The target is a YkgJ family cysteine cluster protein from Limnobacter. The site is a mostly helical surface that mixes nonpolar side chains with glutamines and charged residues.

Target sequence: MMSSEEQGMLRQSVTQVQKAAQAYLGQNPTFPEAVGFVTQIHSAIDKVVATAVSEGTQLACRSGCSHCCHVRVEALEPEVFKIARFLQGLPQAALDQFTERLEKHAAAVDGTTLTTHRQACPFLENQRCLIYPIRPAVCRKGHSLDVQPCAQGADTLPQNVAIIAQSEAIIQGAANAYHAAGLPAGGHELGSAVLAVLKNSDAPKEWLAGDVKLK

The starting design is a 94-residue minibinder: MSEVEKVKERLLAAIKSDDSSFDEIDSLFDEYIDAIEKEYGDLVPLLEETKQEAEELFSSGGEGNPRLVRMKKSVGKVMVIALEILINNVEEKQ

Backbone model:
């Protein structure tokens, strides 16, 4: 149970990120501005992790570790749009292959919840994330301090509490700032949400109007 | 002294004080953002100074409950990130 003082500290962190993000986004951001701000969210979370490492945290995660890619991944609308734009910039044959993969994924996860989700991330291939530089915030904050639980697929991982708390404050503050600008920013199952954007050329306009539906 | 500098001093004083509430610090942070938005000129050096001074104030060891001391340091790291977002905003408008 968090004390009143601890609750105040958490609220302060969320509020300060929210206020700074609101100042950045402004009242009526353009689509490129709203999606472009995602880079700062991701950079901020990467800095949280890097600072913890510089202060002595020893992460067990290595290139090629894919445990986090076998759990349900959720992303905010602006993150989904960033990934969809990346895919739309690929050669048509590659975009078609991703679209087909996403269609199979979306069908398989339809109706699932956090606890019933059984599908690996559709962007995982050969133990490697195909969208690593633009992976969602939850994939950046996710980590383990011990390789054994990760390698064994344990339900919970030993984690640095400060990394999690700071990253969650950044995500929530940013989401609140998008909402203040009239832009939906909630958690959506990643593969299904990316597919929904790829299948609806009006999704950017709908998002800016506050109307987008990402299943 | 500019309005940005006046609000900066009040914000840092509130961070330093044992008596300031988190709501007071939140309000001063909001005033700081408002002052930045109304100011012209190159604010990047001033914002970098604010970031460094805030980081130092939050990193100064507190006494008492070790859990709360760690949490105060964590809050400071998030404020540094919020200030970096503000710096990036100013730089992109130049």
């Amino acid at each position: 149970m968090m004390s009143s003082e601890e609750q105040g500290m958490l609220r302060q962190s969320v509020t300060q990120v929210q206020k700074a993000a609101q100042a950045y986004l402004g009242q009526n951001p353009t689509f490129p501005e709203a999606v472009g701000f995602v880079t700062q969210i991701h950079s901020a979370i990467d800095k949280v992790v890097a600072t913890a490492v510089s202060e002595g945290t020893q992460l067990a995660c290595r290139s090629g570790c894919s445990h986090c890619c076998h759990v349900r991944v959720e992303a905010l609308e602006p993150e989904v749009f960033k990934i969809a734009r990346f895919l739309q910039g690929l050669p048509q044959a590659a975009l078609d292959q991703f679209t087909e993969r996403l269609e199979k994924h979306a069908a398989a996860v339809d109706g699932t919840t956090l606890t019933t989700h059984r599908q690996a991330c559709p962007f995982l291939e050969n133990q490697r994330c195909l969208i690593y530089p633009i992976r969602p915030a939850v994939c950046r904050k996710g980590h383990s301090l011990d390789v054994q639980p990760c390698a064994q697929g344990a339900d919970t991982l030993p984690q640095n509490v400060a990394i999690i708390a700071q990253s969650e404050a950044i995500i929530q503050g940013a989401a609140n700032a998008y909402h203040a600008a009239g832009l939906p920013a909630g958690g959506h199952e990643l593969g299904s949400a990316v597919l929904a954007v790829l299948k609806n050329s009006d999704a950017p306009k709908e998002w800016l109007a506050g109307d987008v539906k990402l299943k | 002294m500019s309005e940005v500098e006046k609000v900066k001093e009040r914000l840092l004083a509130a961070i330093k004080s044992d008596d300031s509430s988190f709501d007071e610090i939140d309000s001063l942070f909001d005033e700081y953002i408002d002052a930045i938005e109304k100011e012209y000129g190159d604010l990047v050096p001033l914002l970098e100074e604010t970031k460094q001074e805030a980081e130092e104030l939050f990193s100064s060891g507190g006494e008492g409950n070790p859990r709360l001391v760690r949490m105060k340091k964590s809050v400071g790291k998030v404020m540094v990130i919020a200030l970096e977002i503000l710096i990036n905003n100013v730089e992109e408008k130049q």

All structures and outcomes here are computed predictions, not experimental measurements. Each trial changes the best binder so far, called the parent. Residues belong to the binder unless marked as the target's.

Q: In helix 2, F22 touches target G8, and D26 meets target Q12, T15 and K19. In helix 4, V78 touches target S13 and Q166, and A82 target Q16. What follows from F22Y, D26N, V78I and A82N?

A: A large predicted loss, with no reliable placement of the binder. The bigger side chains may crowd the interface.

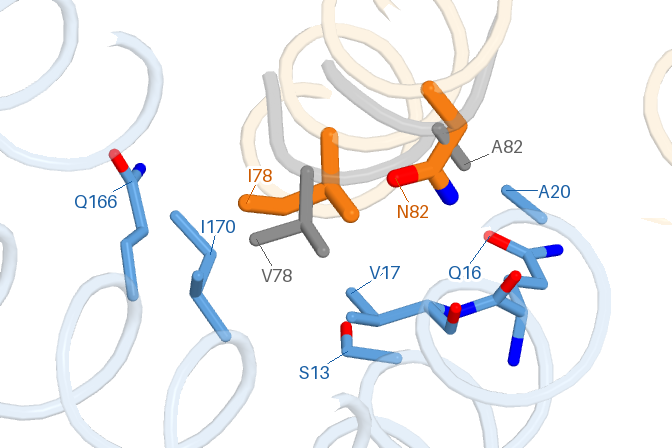
V78I and A82N (old side chains gray, new orange) with target S13, Q16 and Q166 (blue). Here and below, any dashes link polar atoms that lie close in one sampled model; the description keeps to bonds found in a majority of the models.

Q: E37 grazes target A23, S74 hydrogen-bonds to target Q166, V75 touches target M9 and Q12, and E84 forms a salt bridge with target K47. How do E37G, S74A, V75T and E84F fare?

A: The calculation strongly disfavors them and finds no dependable pose. Alanine and phenylalanine cannot make those polar links, which may contribute.

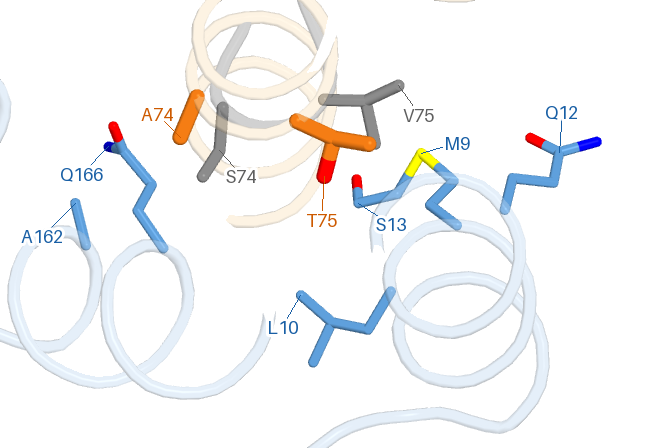
V75T and S74A with target M9, Q12 and Q166.

Q: F29 touches target Q16 and K19, I33 also meets that lysine, and F58 brushes target Q12. What if F29Q, I33V and F58L accompany E84F, which removes the bridge to target K47?

A: Binding is predicted to be much weaker, and the pose is uncertain. E84F recurs as a suspect, though never alone.

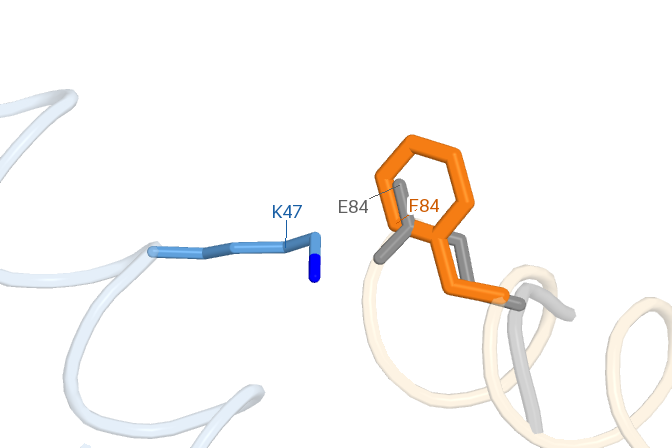
E84F with target K47.

Q: M71 lies against target E6 and M9, A82 against target Q16, and I85 against target A20, Y24 and F37. What about M71R, A82S and I85A?

A: They are predicted to impair binding severely. No trustworthy pose emerges, but reduced nonpolar contact is a plausible cause.

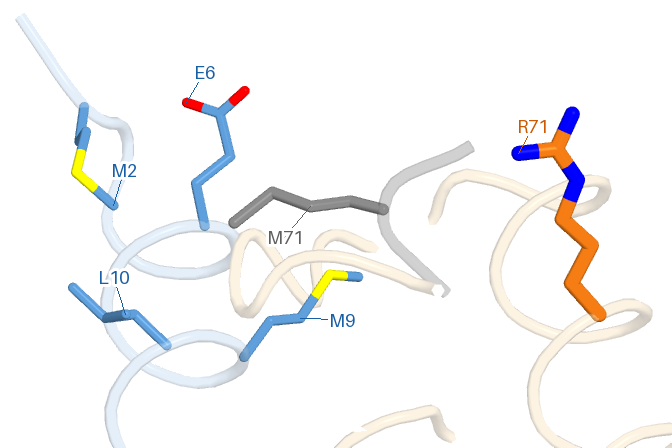
M71R, laid onto the parent's pose, with target E6 and M9.

Q: F22 meets target G8, D26 target Q12, T15 and K19, and L68 target E6. Where do F22L, D26F and L68S lead?

A: To a large predicted loss. L22 touches target M9 and F26 target Q12 and Q16, but S68 has no lasting partner, and F29, S74 and A82 shed contacts. The fit seems to loosen beyond the changed positions.

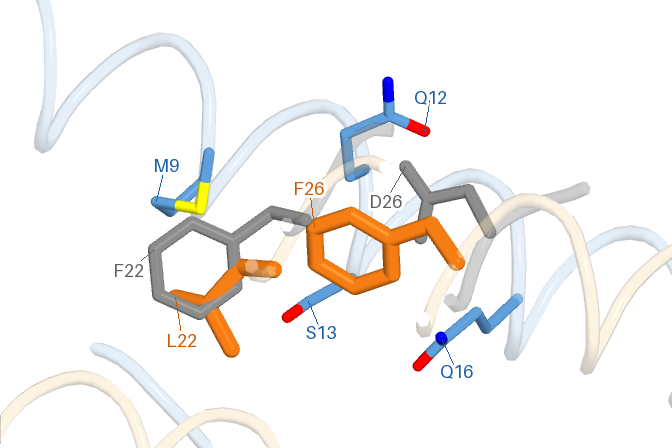
D26F and F22L, with the old binder laid onto the new pose, beside target M9, Q12 and Q16.

Q: F29 contacts target Q16 and K19, L68 target E6, I81 target A44 and I170, and I85 target A20, Y24 and F37. What do F29H, L68M, I81V and I85K do?

A: They are heavily disfavored by the calculation, leaving the pose unresolved. Placing lysine's charge against a nonpolar patch is probably costly.

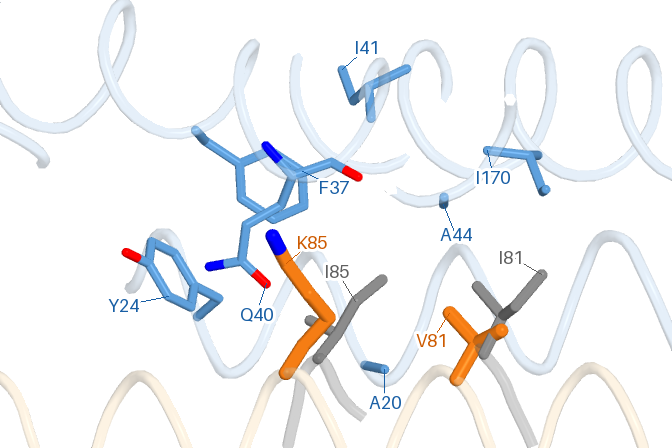
I85K and I81V, laid onto the parent's pose, with target Y24, F37 and I170.

Q: I33 touches target K19, L68 touches target E6, and binder E55 has no regular partner. K77 lies against target T51 and Q166 and bridges to target E55. What about I33S, E55K, L68M and K77R?

A: They are predicted to improve binding greatly, and all carry forward in the new parent. M68 meets target M9, R77 keeps lysine's partners, and S33 and K55 make no stable contact. K16 reaches target E55, and L46 and E49 reach target K19, while F22 and D26 lose contacts. The nonpolar pairing of methionines and a shift toward helix 3 may help, but no change is isolated.

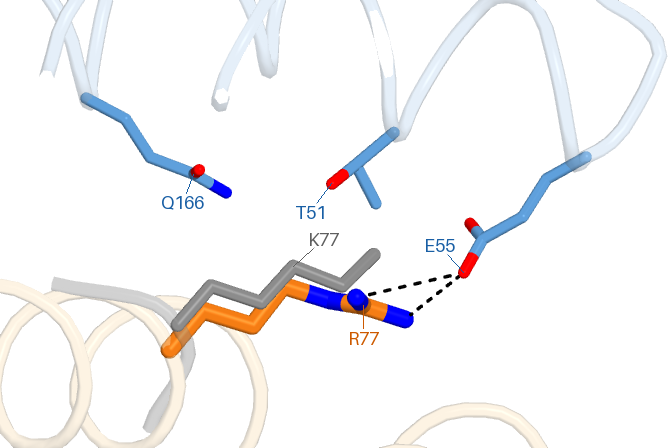
K77R with target T51, E55 and Q166.

Q: M71 touches target E6 and M9, V75 target M9 and Q12, and L86 target A20, while N88 hydrogen-bonds to target Q40. How do M71Q, V75L, L86A and N88S fare?

A: The variant is predicted to bind far more weakly. Q71 adds a hydrogen bond to target E6 and L75 reaches target S13, but A86 and S88 only skim the surface. Shortening those side chains may outweigh the additions.

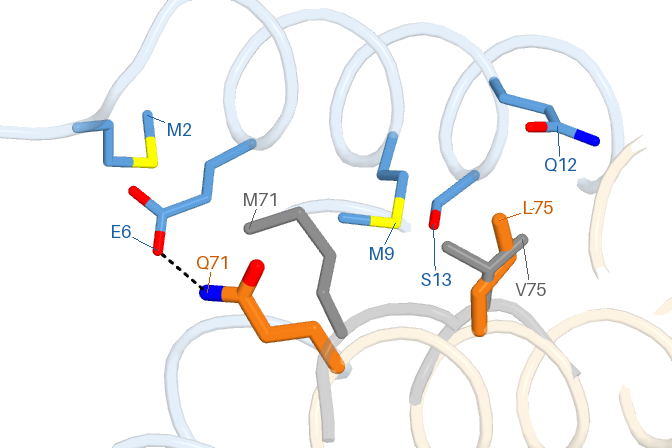
M71Q and V75L with target E6, M9, Q12 and S13.

Q: K16 touches target E55, D23 has no persistent contact, and E49 lies against target K19 in a salt bridge. What follows from K16Q, D23S and E49D?

A: A predicted gain, making this the parent. Binder Q16 still touches target E55, and D49 keeps the bridge. Nearby, E53 trades its hydrogen bond to target Q16 for hydrogen bonding to target Q12, while resting against target Q16. The shorter aspartate may let helix 3 settle better, though the other changes could contribute.

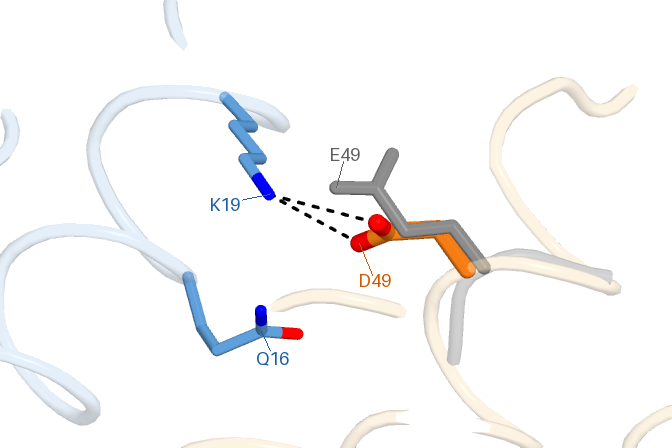
E49D with target Q16 and K19.

Q: E53 engages target Q12 and Q16, R77 target T51, E55 and Q166, and I81 target I170. What do E53Q, R77K and I81W do?

A: They are predicted to impair binding. Q53 and K77 keep the same partners, but W81 meets target K47 instead of target I170, and L46 and V75 lose contacts. Tryptophan may be too bulky for isoleucine's place.

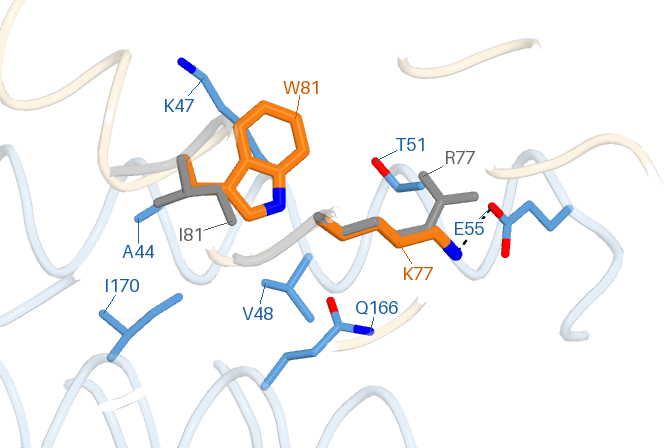
R77K and I81W with target K47, E55 and I170.

Q: T50 grazes target Q16, A82 rests against it, and E53 touches it while hydrogen-bonding to target Q12. What about T50L, E53T and A82L?

A: The calculation strongly disfavors them. L50 touches target Q16, T53 moves its hydrogen bonding there, and L82 extends to target V17 and A20. Yet S74 loses its bond to target Q166, and L46 and K72 lose contacts, suggesting that added bulk displaces the binder.

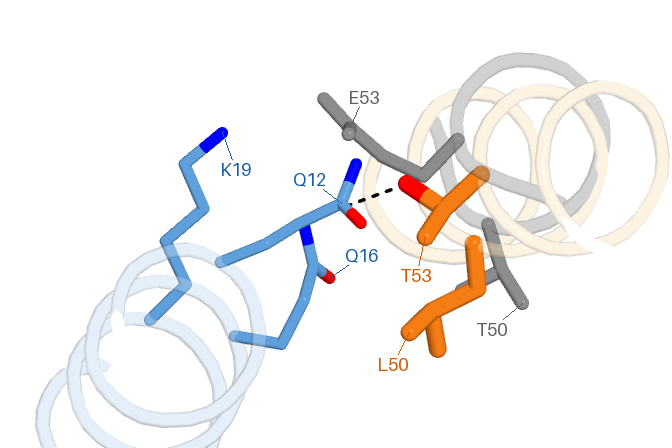
E53T and T50L with target Q12, Q16 and K19.

Q: K72 touches target M9, A82 target Q16, and I85 target A20, Y24 and F37. Where do K72A, A82F and I85E lead?

A: To much weaker predicted binding. A72 retains its contact, F82 occupies the patch around target A20 and F37, and E85 turns to target Q40, S43 and K47. V75, R77 and V78 lose contacts, so the new interactions may come at the expense of helix 4's overall fit.

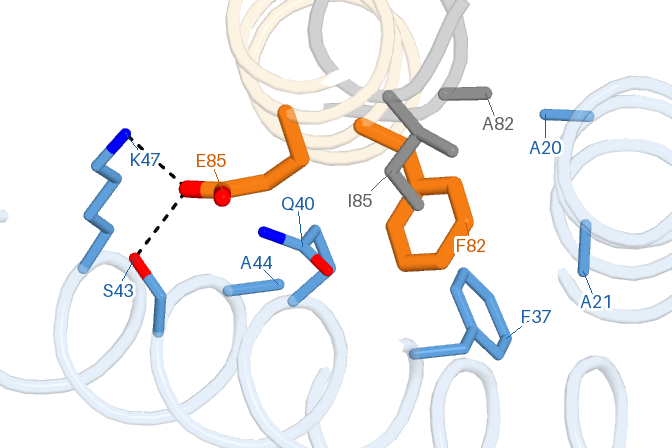
I85E and A82F with target A20, F37, S43 and K47.

Q: D49 and E84 bridge to target K19 and K47 respectively, while M79 and A82 touch target Q16. How do D49E, M79V, A82E and E84K fare?

A: The predicted loss is large, with no credible pose. K84 may repel target K47, and E82 may bury a charge.

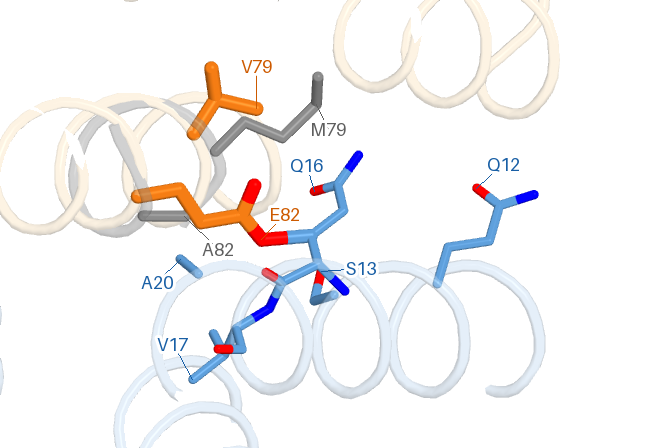
A82E and M79V with target Q16, V17 and A20.

Q: D49 pairs with target K19, E53 meets target Q12 and Q16, L57 target M9, and A82 target Q16. What follows from D49L, E53Q, L57M and A82P?

A: They are predicted to impair binding sharply, and the binder cannot be placed reliably. Leucine cannot form the salt bridge, and proline probably distorts helix 4.

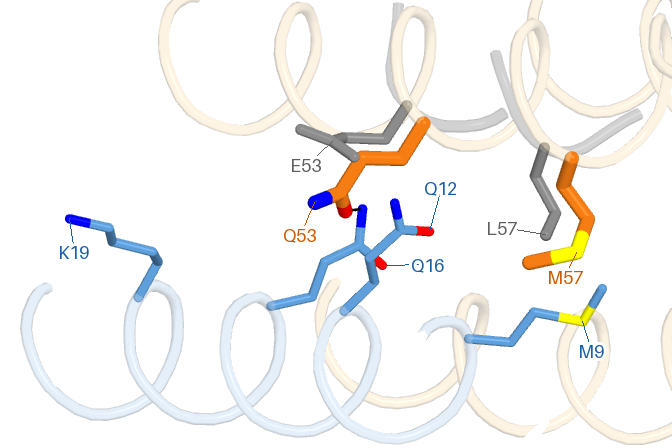
E53Q and L57M with target M9, Q12 and Q16.

Q: E53 hydrogen-bonds to target Q12, R67 bridges to target E6, A82 touches target Q16, and I85 target A20, Y24 and F37. What do E53D, R67K, A82K and I85L do?

A: This variant is predicted to bind far more weakly. K67 keeps the bridge, K82 hydrogen-bonds to target Q16, and D53 switches to target Q16 and K19. L85 misses the aromatic residues, and K8 approaches the like-charged target K47, either of which could be costly.

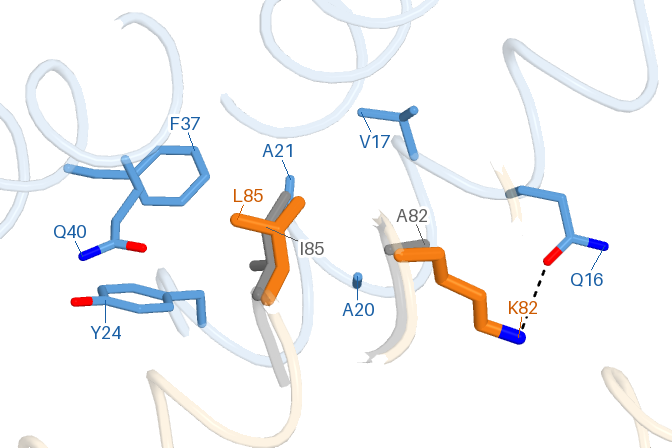
I85L and A82K with target Q16, A20, Y24 and F37.

The best design overall comes from trial 9 and is predicted to bind much more tightly than the start. It carries K16Q, D23S, I33S, E49D, E55K, L68M and K77R: MSEVEKVKERLLAAIQSDDSSFSEIDSLFDEYSDAIEKEYGDLVPLLEDTKQEAKELFSSGGEGNPRMVRMKKSVGRVMVIALEILINNVEEKQ

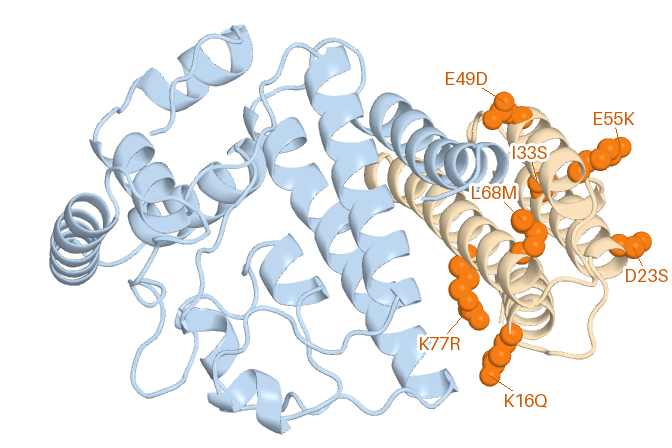
The final complex, with the target pale blue, the binder pale orange and side chains that differ from the start as orange spheres.

The predictions favor an interface carried by helix 4 and supported by helix 3. Moderately sized nonpolar side chains suit its core: L57, M68, M71 and V75 around target M9, V78 beside target S13, I81 against target I170, and I85 against target A20, Y24 and F37. Around them, the favored design matches charges, pairing R67 with target E6, R77 with target E55, D49 with target K19 and E84 with target K47. E53, S74, N88, N89 and E92 supply hydrogen bonds.

Because changes always come in groups, preferences at single positions remain inferences. The calculation disfavors every variant replacing A82, even with serine, which suggests keeping this position small and nonpolar. It likewise favors retaining glutamate at 53 and isoleucine at 81 and 85. The predictions argue against removing salt bridges, putting charge on the nonpolar patch, and adding bulk that gains local contacts while disturbing the rest of the interface.